# Mutations in a nanobody modelled against a Streptomyces DUF6247 protein

Target, a DUF6247 family protein from Streptomyces phaeochromogenes: MVAHAAELDPVVPPMPERTPKALREAIAEHTPKLLPDFDEHWKWAIADTFDLGPVPAFVAFWWGEYAIARDSELDAHVHDLEHRAAESTETAEAKALLEEASKIRYRVRELEPGE

Starting nanobody (VHH): QVQLVESGGGLVQPGGSLRLSCAASGSYFRLSTHGWYRQAPGKQRELVAHIFPEGLTIYADSVKGRFTISRDNAKNTVYLQMNSLKPEDTAVYYCNEKPRFSGPYFSLDESDYDSWGQGTQVTVSS

Predicted structure:
């Protein structure tokens, strides 16, 4: 039978603390498809360089990726915009669709822990 | 320091085919967007094709159905297969790269692309 959460409003996991470790744990638990790219990017940008300079940008990027991926309806919407851009017969329409998707991706970076 | 080196250009008759290659180094190739642009004498540089990290591709209307962009992550190389070439395709072809995690997520705006090759000449003439 259908579980309580599946029959009620979709449950979107809250945003974690704004640290690489907490974000990785949330990704591993709720959006595991992101984990290989997250780990490879961390290794390339931070671990192999022994340079912490890229960490704020790294967190900002993966915060946004997680925020979308954890929310299946938002993820489907962004995916739809991007696919419609690829199918467009006009470059101007494709650009507008991609800009709309990009605005969503940048806006979710403003979410706070717990949201 | 990203370096991009194009190759595969040349002289070809109308209706012919060419395959361009763009070898990348010094970048995180797998999570980057790549593209091909071209510039004919006296014209502005224009989009030919983009390939995004997720595999999504976008083409200029003038080349759809004739050109195919692809890449090989193991070789850090982007390709442009050009079929049914026309004199109007004569141009210098440039590849570019933008890391997915740098700037706007998806972009068709050439000013968002910081890394460009030096170009390879394609000439379609009898």
């Amino acid at each position: 039978m259908v579980a309580h959460a599946a029959e009620l409003d979709p449950v979107v996991p809250p945003m974690p603390e704004r640290t690489p470790k907490a974000l990785r744990e949330a990704i591993a638990e709720h959006t595991p498809k992101l984990l290989p790219d997250f780990d490879e990017h961390w290794k390339w940008a931070i671990a192999d360089t022994f340079d912490l300079g890229p960490v704020p940008a790294f967190v900002a990027f993966w915060w946004g990726e997680y925020a979308i991926a954890r929310d299946s309806e938002l993820d489907a919407h962004v995916h739809d915009l991007e696919h419609r851009a690829a199918e467009s017969t006009e470059t101007a329409e494709a650009k507008a669709l991609l800009e709309e998707a990009s605005k969503i991706r940048y806006r979710v970076r403003e979410l706070e822990p717990g949201e | 320091q990203v370096q991009l080196v194009e190759s595969g250009g040349g002289l070809v008759q109308p209706g012919g085919s060419l395959r361009l290659s763009c070898a990348a180094s010094g970048s995180y190739f797998r999570l980057s967007t790549h593209g091909w642009y071209r510039q004919a004498p006296g014209k502005q540089r224009e989009l030919v094709a983009h390939i995004f990290p997720e595999g999504l591709t976008i083409y200029a209307d003038s080349v759809k159905g004739r050109f195919t962009i692809s890449r090989d992550n193991a070789k850090n190389t982007v390709y442009l297969q050009m079929n049914s070439l026309k004199p109007e395709d004569t141009a210098v072809y440039y590849c570019n790269e933008k890391p997915r995690f740098s700037g706007p997520y998806f972009s068709l705006d050439e000013s968002d692309y910081d890394s460009w090759g030096q170009g390879t000449q394609v000439t379609v003439s009898s």

The site was largely helical. The binder's CDR1 lay against target E40, H41 and W44, and CDR2 against E82, A85 and A86. CDR3 reached from target H41 and F61 across R105 and Y106 to A94, K95 and L98. Numbering runs sequentially along each chain, and all mutations were in the binder. Structures and changes in binding all came from computation, not experiment.

## CDR3 and its neighbouring loops

In round 1, G103V/P104W left predicted binding about the same and was not kept. Binder G103 had made a backbone hydrogen bond to target Y106, whereas valine rested against target Y106 and R109. Proline had only grazed target S102, and tryptophan found no lasting partner. Binder D109 gained a salt bridge to target K95 but also neared the like-charged E99, so gains and losses may have cancelled.

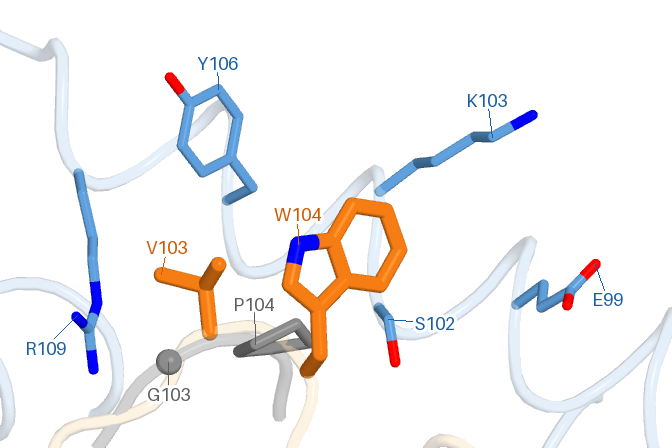
G103V/P104W near target S102, Y106 and R109, with the old binder overlaid on the new pose, old side chains gray, new ones orange and target residues blue. Throughout, dashed lines are the polar contacts of just the one model drawn; the discussion ignores those that don't recur across predictions.

Round 2, L56E/F106Q, was predicted to bind far worse and was dropped. Binder L56 had touched target E82 and A86, and binder F106 had touched E82 and L98. The variant could not be placed reliably. Losing nonpolar surface and bringing a carboxylate near E82 were both plausible causes.

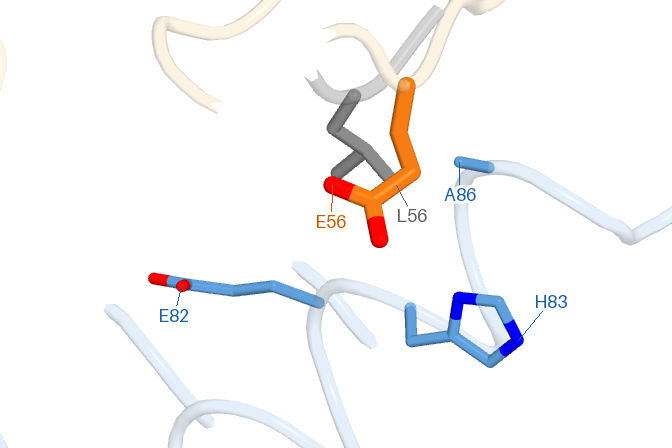
L56E with target E82, H83 and A86.

R30H/P104N, in round 3, was expected to hurt and was also discarded. Binder R30 had formed a salt bridge with target E40, which a shorter, mostly neutral histidine would struggle to replace. Removing proline may also have loosened CDR3, but the variant's position was too uncertain to tell.

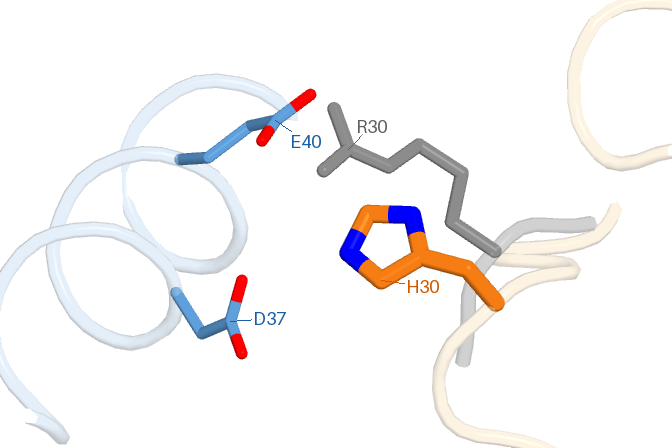
R30H with target D37 and E40.

With F106W in round 4, the modelled interaction was essentially unchanged, and phenylalanine stayed. The larger ring kept target L98 and exchanged E82 for S102 and R105. The position apparently accepted either aromatic side chain.

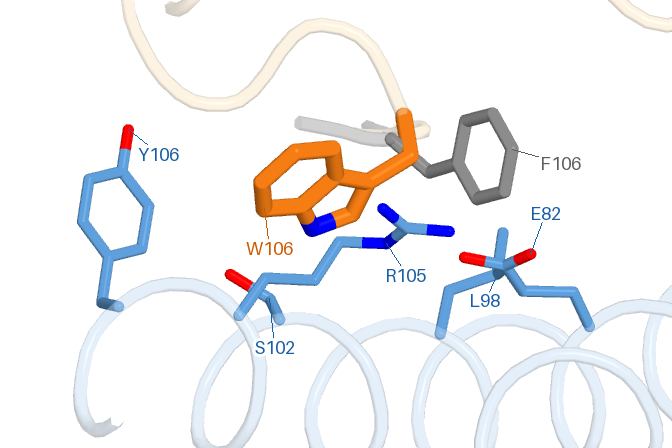
F106W with target E82, L98, S102 and R105.

## CDR1 and the surfaces around E40, W44 and F61

Round 5 introduced S27Q, which made no clear difference to predicted binding and was not retained. Serine had scarcely reached target W44. The longer glutamine lay against it, but that contact alone seemed to add little.

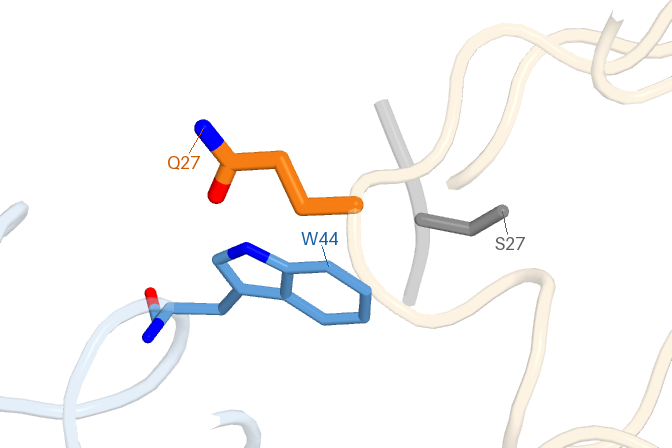
S27Q with target W44, the old binder overlaid on the new pose.

R30E, in round 6, made the modelled interaction far weaker and was rejected. It replaced the salt-bridging arginine with a negative charge where target E40 had been engaged, and no dependable complex emerged. As a single mutation, it suggested that this acidic patch would not accept another acid.

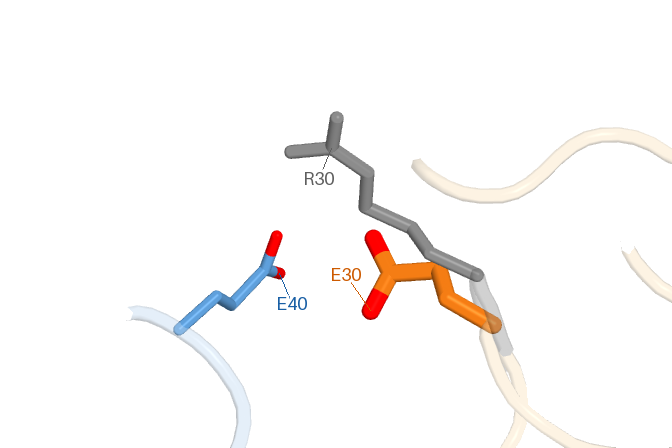
R30E with target E40.

Round 7 combined R30I/L56K, which was expected to hurt greatly and was set aside. Isoleucine could not replace the arginine's salt bridge to target E40. Lysine might have complemented target E82, but it removed the leucine beside A86. With no reliable placement, the two effects could not be separated.

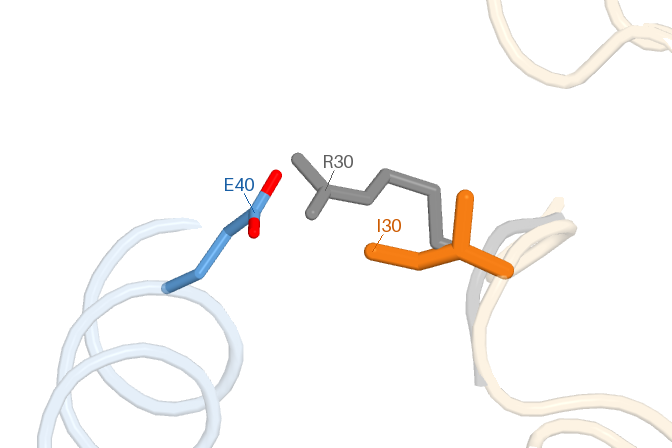
R30I with target E40, the variant overlaid on the earlier design's pose.

In round 8, S27N/Y105I was predicted to bind better and became the best design so far. Asparagine settled against target W44, which serine had only brushed. Tyrosine had touched target R105, and isoleucine kept that contact while adding F61, a natural partner for a branched hydrocarbon. Binder Y28 lost contact with target H41. Neither mutation was tried alone, so the gain belonged to the pair.

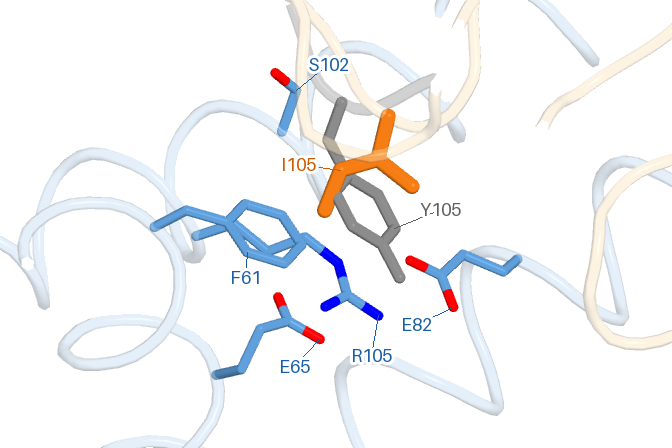
Y105I with target F61, E65 and R105.

## CDR2 and the base of CDR3

L56F/R100K, in round 9, made the modelled interaction far stronger, and both mutations were carried forward. Binder R100 had touched target F61 and bridged to E65, but it also sat near the positive target R105. Lysine bridged to target D37 instead, lay against F61 and W62, and avoided that like-charge approach, which probably suited the site better. At position 56, phenylalanine kept target E82 and A86 but lacked the H83 contact that leucine had by then acquired.

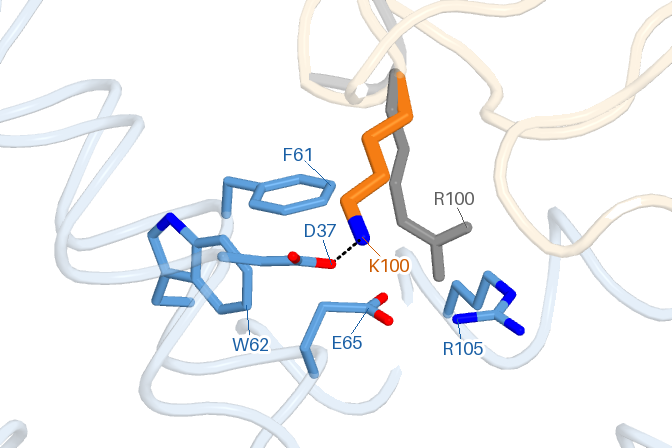
R100K with target D37, F61, W62, E65 and R105.

Round 10, F56Q/P104V, was predicted to bind far worse than this new design and was dropped. Glutamine put a polar amide where the ring had covered target E82 and A86. Proline had made only glancing contact with target S102 and Y106, so any cost of replacing it probably lay in loop shape. The variant had no trustworthy pose to distinguish these explanations.

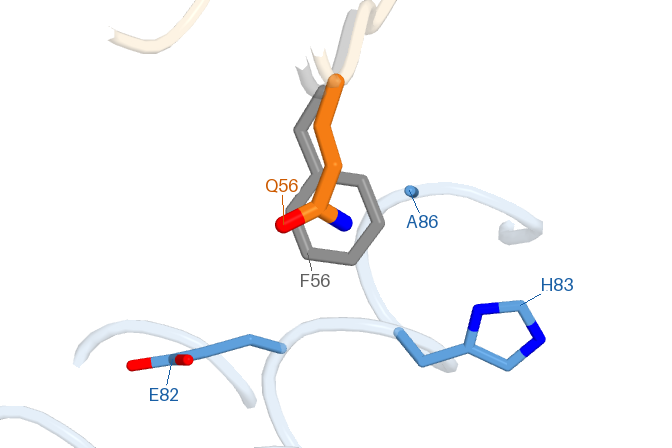
F56Q with target E82, H83 and A86, the variant overlaid on the earlier design's pose.

For R30K/L108F in round 11, the modelled interaction became much weaker, and neither mutation was kept. Binder R30 had been bridging both target D37 and E40, while lysine reached only D37. Phenylalanine at 108 kept target A94 and K95 but exchanged L98 for T91. Binder K100 also switched from target D37 to E65, and binder I105 left target F61. Either mutation could have caused this wider rearrangement.

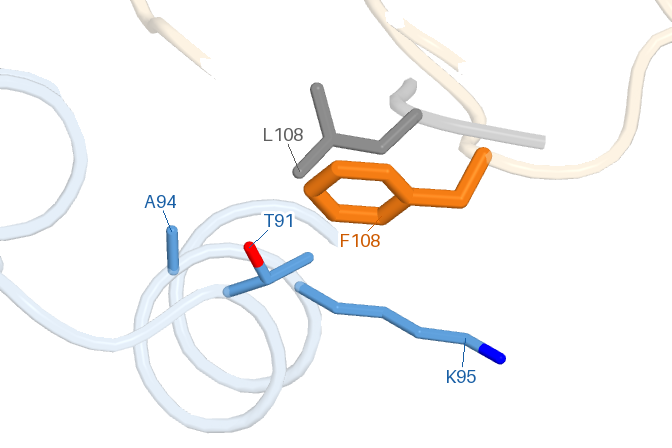
L108F with target T91, A94 and K95, the old binder overlaid on the new pose.

## The loops around H41, W44 and E82

Round 12 tested F101M, which was expected to hurt badly and was rejected. Methionine touched target H41 and F61 just as phenylalanine had, so its own contacts did not explain the result. However, binder K100 again moved from target D37 to E65, binder I105 lost target F61, and binder L31 shifted from target E40 to W44. The rigid ring may have held its neighbours in place in a way that a flexible chain could not.

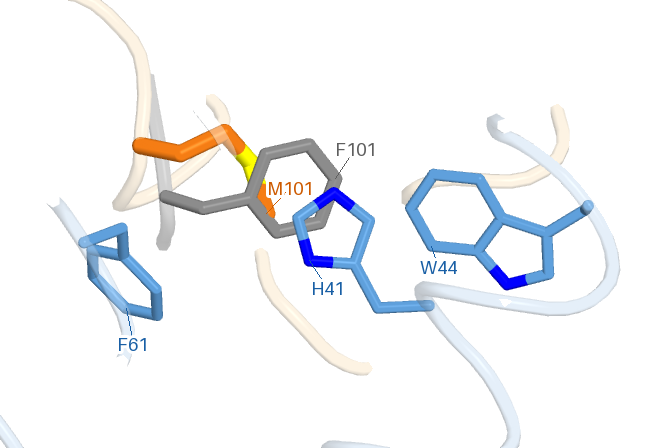
F101M with target H41, W44 and F61.

L31K/F101I, in round 13, was predicted to bind much worse and was discarded. Binder L31 had nestled against target D37, E40 and H41, and binder F101 against H41 and F61. The variant could not be positioned with confidence. Although lysine offered a charge complementary to the nearby acids, the pair removed both nonpolar shapes that had fitted around H41.

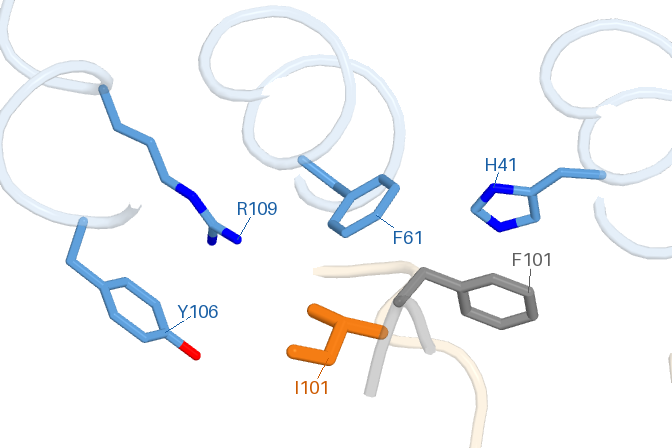
F101I with target H41 and F61, the variant overlaid on the earlier design's pose.

In round 14, the reversion F56L made the modelled interaction stronger and gave a new best design so far. Leucine kept target E82 and A86 and recovered H83, suggesting a better fit than the flat ring. This design differed from that of round 8 only by R100K, which identified the lysine as the source of the predicted gain in round 9.

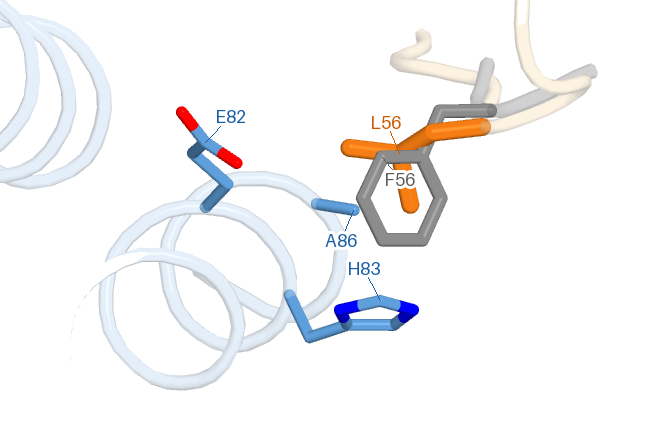
F56L with target E82, H83 and A86.

Round 15, N27W, was expected to hurt substantially and was not adopted. Binder N27 had both touched target W44 and hydrogen-bonded to it through its own backbone. Tryptophan kept the contact but lost the bond, and binder K100 lost target W62. The bulky ring may have displaced the loop.

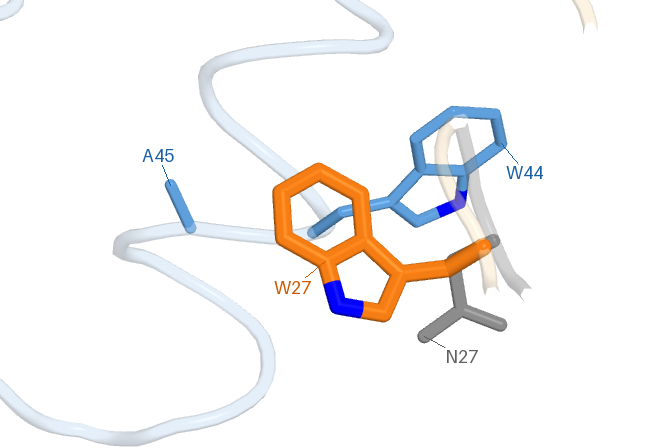
N27W with target W44 and A45.

With L56I/K100R in round 16, predicted binding was far worse, and the pair was dropped. Isoleucine lost target H83. Arginine gave up target D37 and W62 and returned to E65, near the like-charged R105. New contacts of binder F52 and I58 with target L98 evidently did not compensate. The result agreed with the earlier preference for lysine, although isoleucine may have contributed.

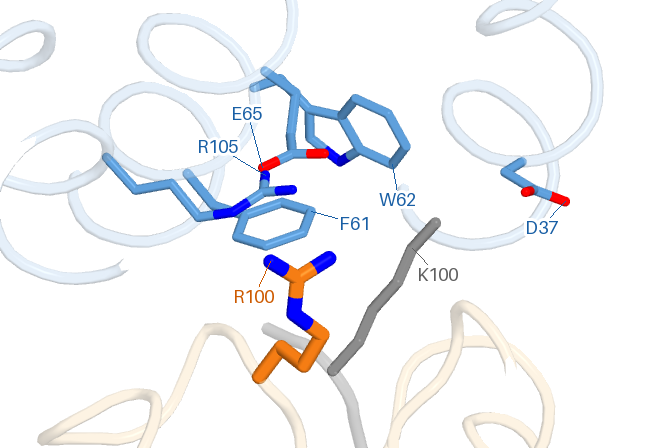
K100R with target D37, F61, W62, E65 and R105.

R30N/L31Y, in round 17, was predicted to bind far worse and was not kept. Asparagine lacked the charge and reach for the arginine's salt bridges to target D37 and E40. Tyrosine may have crowded the space that leucine filled beside target H41, but no credible pose was available to confirm this.

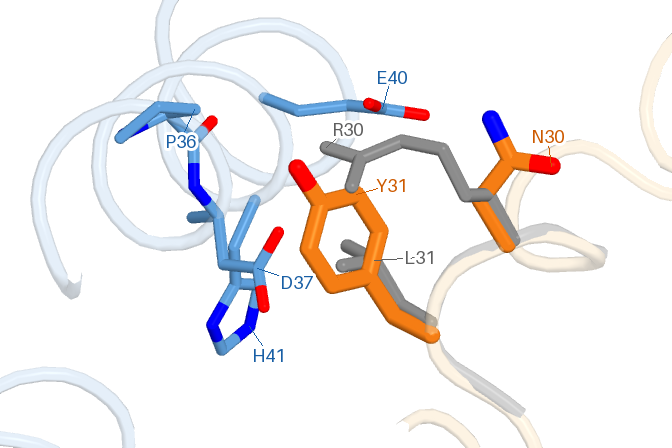
R30N/L31Y with target P36, D37, E40 and H41, the variant overlaid on the earlier design's pose.

## The resulting interface

The best design overall came from round 14 and carried S27N/R100K/Y105I. It had a confidently modelled interface and was predicted to bind far better than the starting nanobody.

Final sequence: QVQLVESGGGLVQPGGSLRLSCAASGNYFRLSTHGWYRQAPGKQRELVAHIFPEGLTIYADSVKGRFTISRDNAKNTVYLQMNSLKPEDTAVYYCNEKPKFSGPIFSLDESDYDSWGQGTQVTVSS

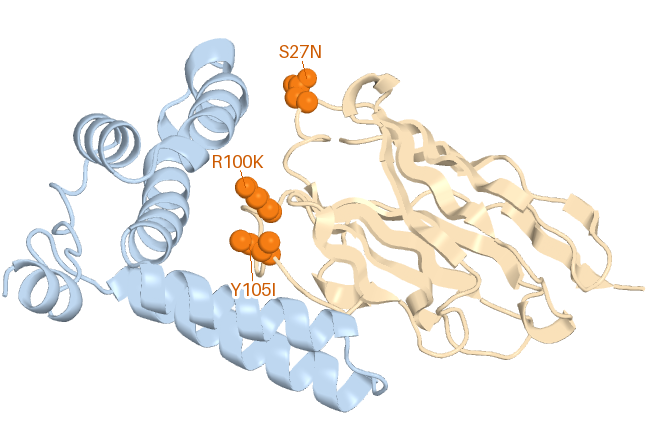
The whole final complex, with the target pale blue, the binder pale orange and side chains that differ from the start as orange spheres.

The predictions favored specific positive side chains at the target's acidic patch: arginine at binder position 30, spanning D37 and E40, and lysine at 100, pairing with D37 beside F61 and W62. Around target H41 and F61 they favored phenylalanine at binder 101, with leucine at 31 and isoleucine at 105 supported less directly. Asparagine at binder 27, judged only together with I105, suited target W44.

Across the rest of the site, the predictions favored leucine at binder 56 against target E82, H83 and A86. Either phenylalanine or tryptophan at 106 could cover target L98, which binder L108 also touched. They disfavored an acid at 30, arginine at 100, methionine at 101, tryptophan at 27 and phenylalanine at 56. Polar or charged residues at 56 also fared poorly, though only in paired mutations. Added bulk brought no predicted gain by itself, and a matching charge seemed to need the right shape as well.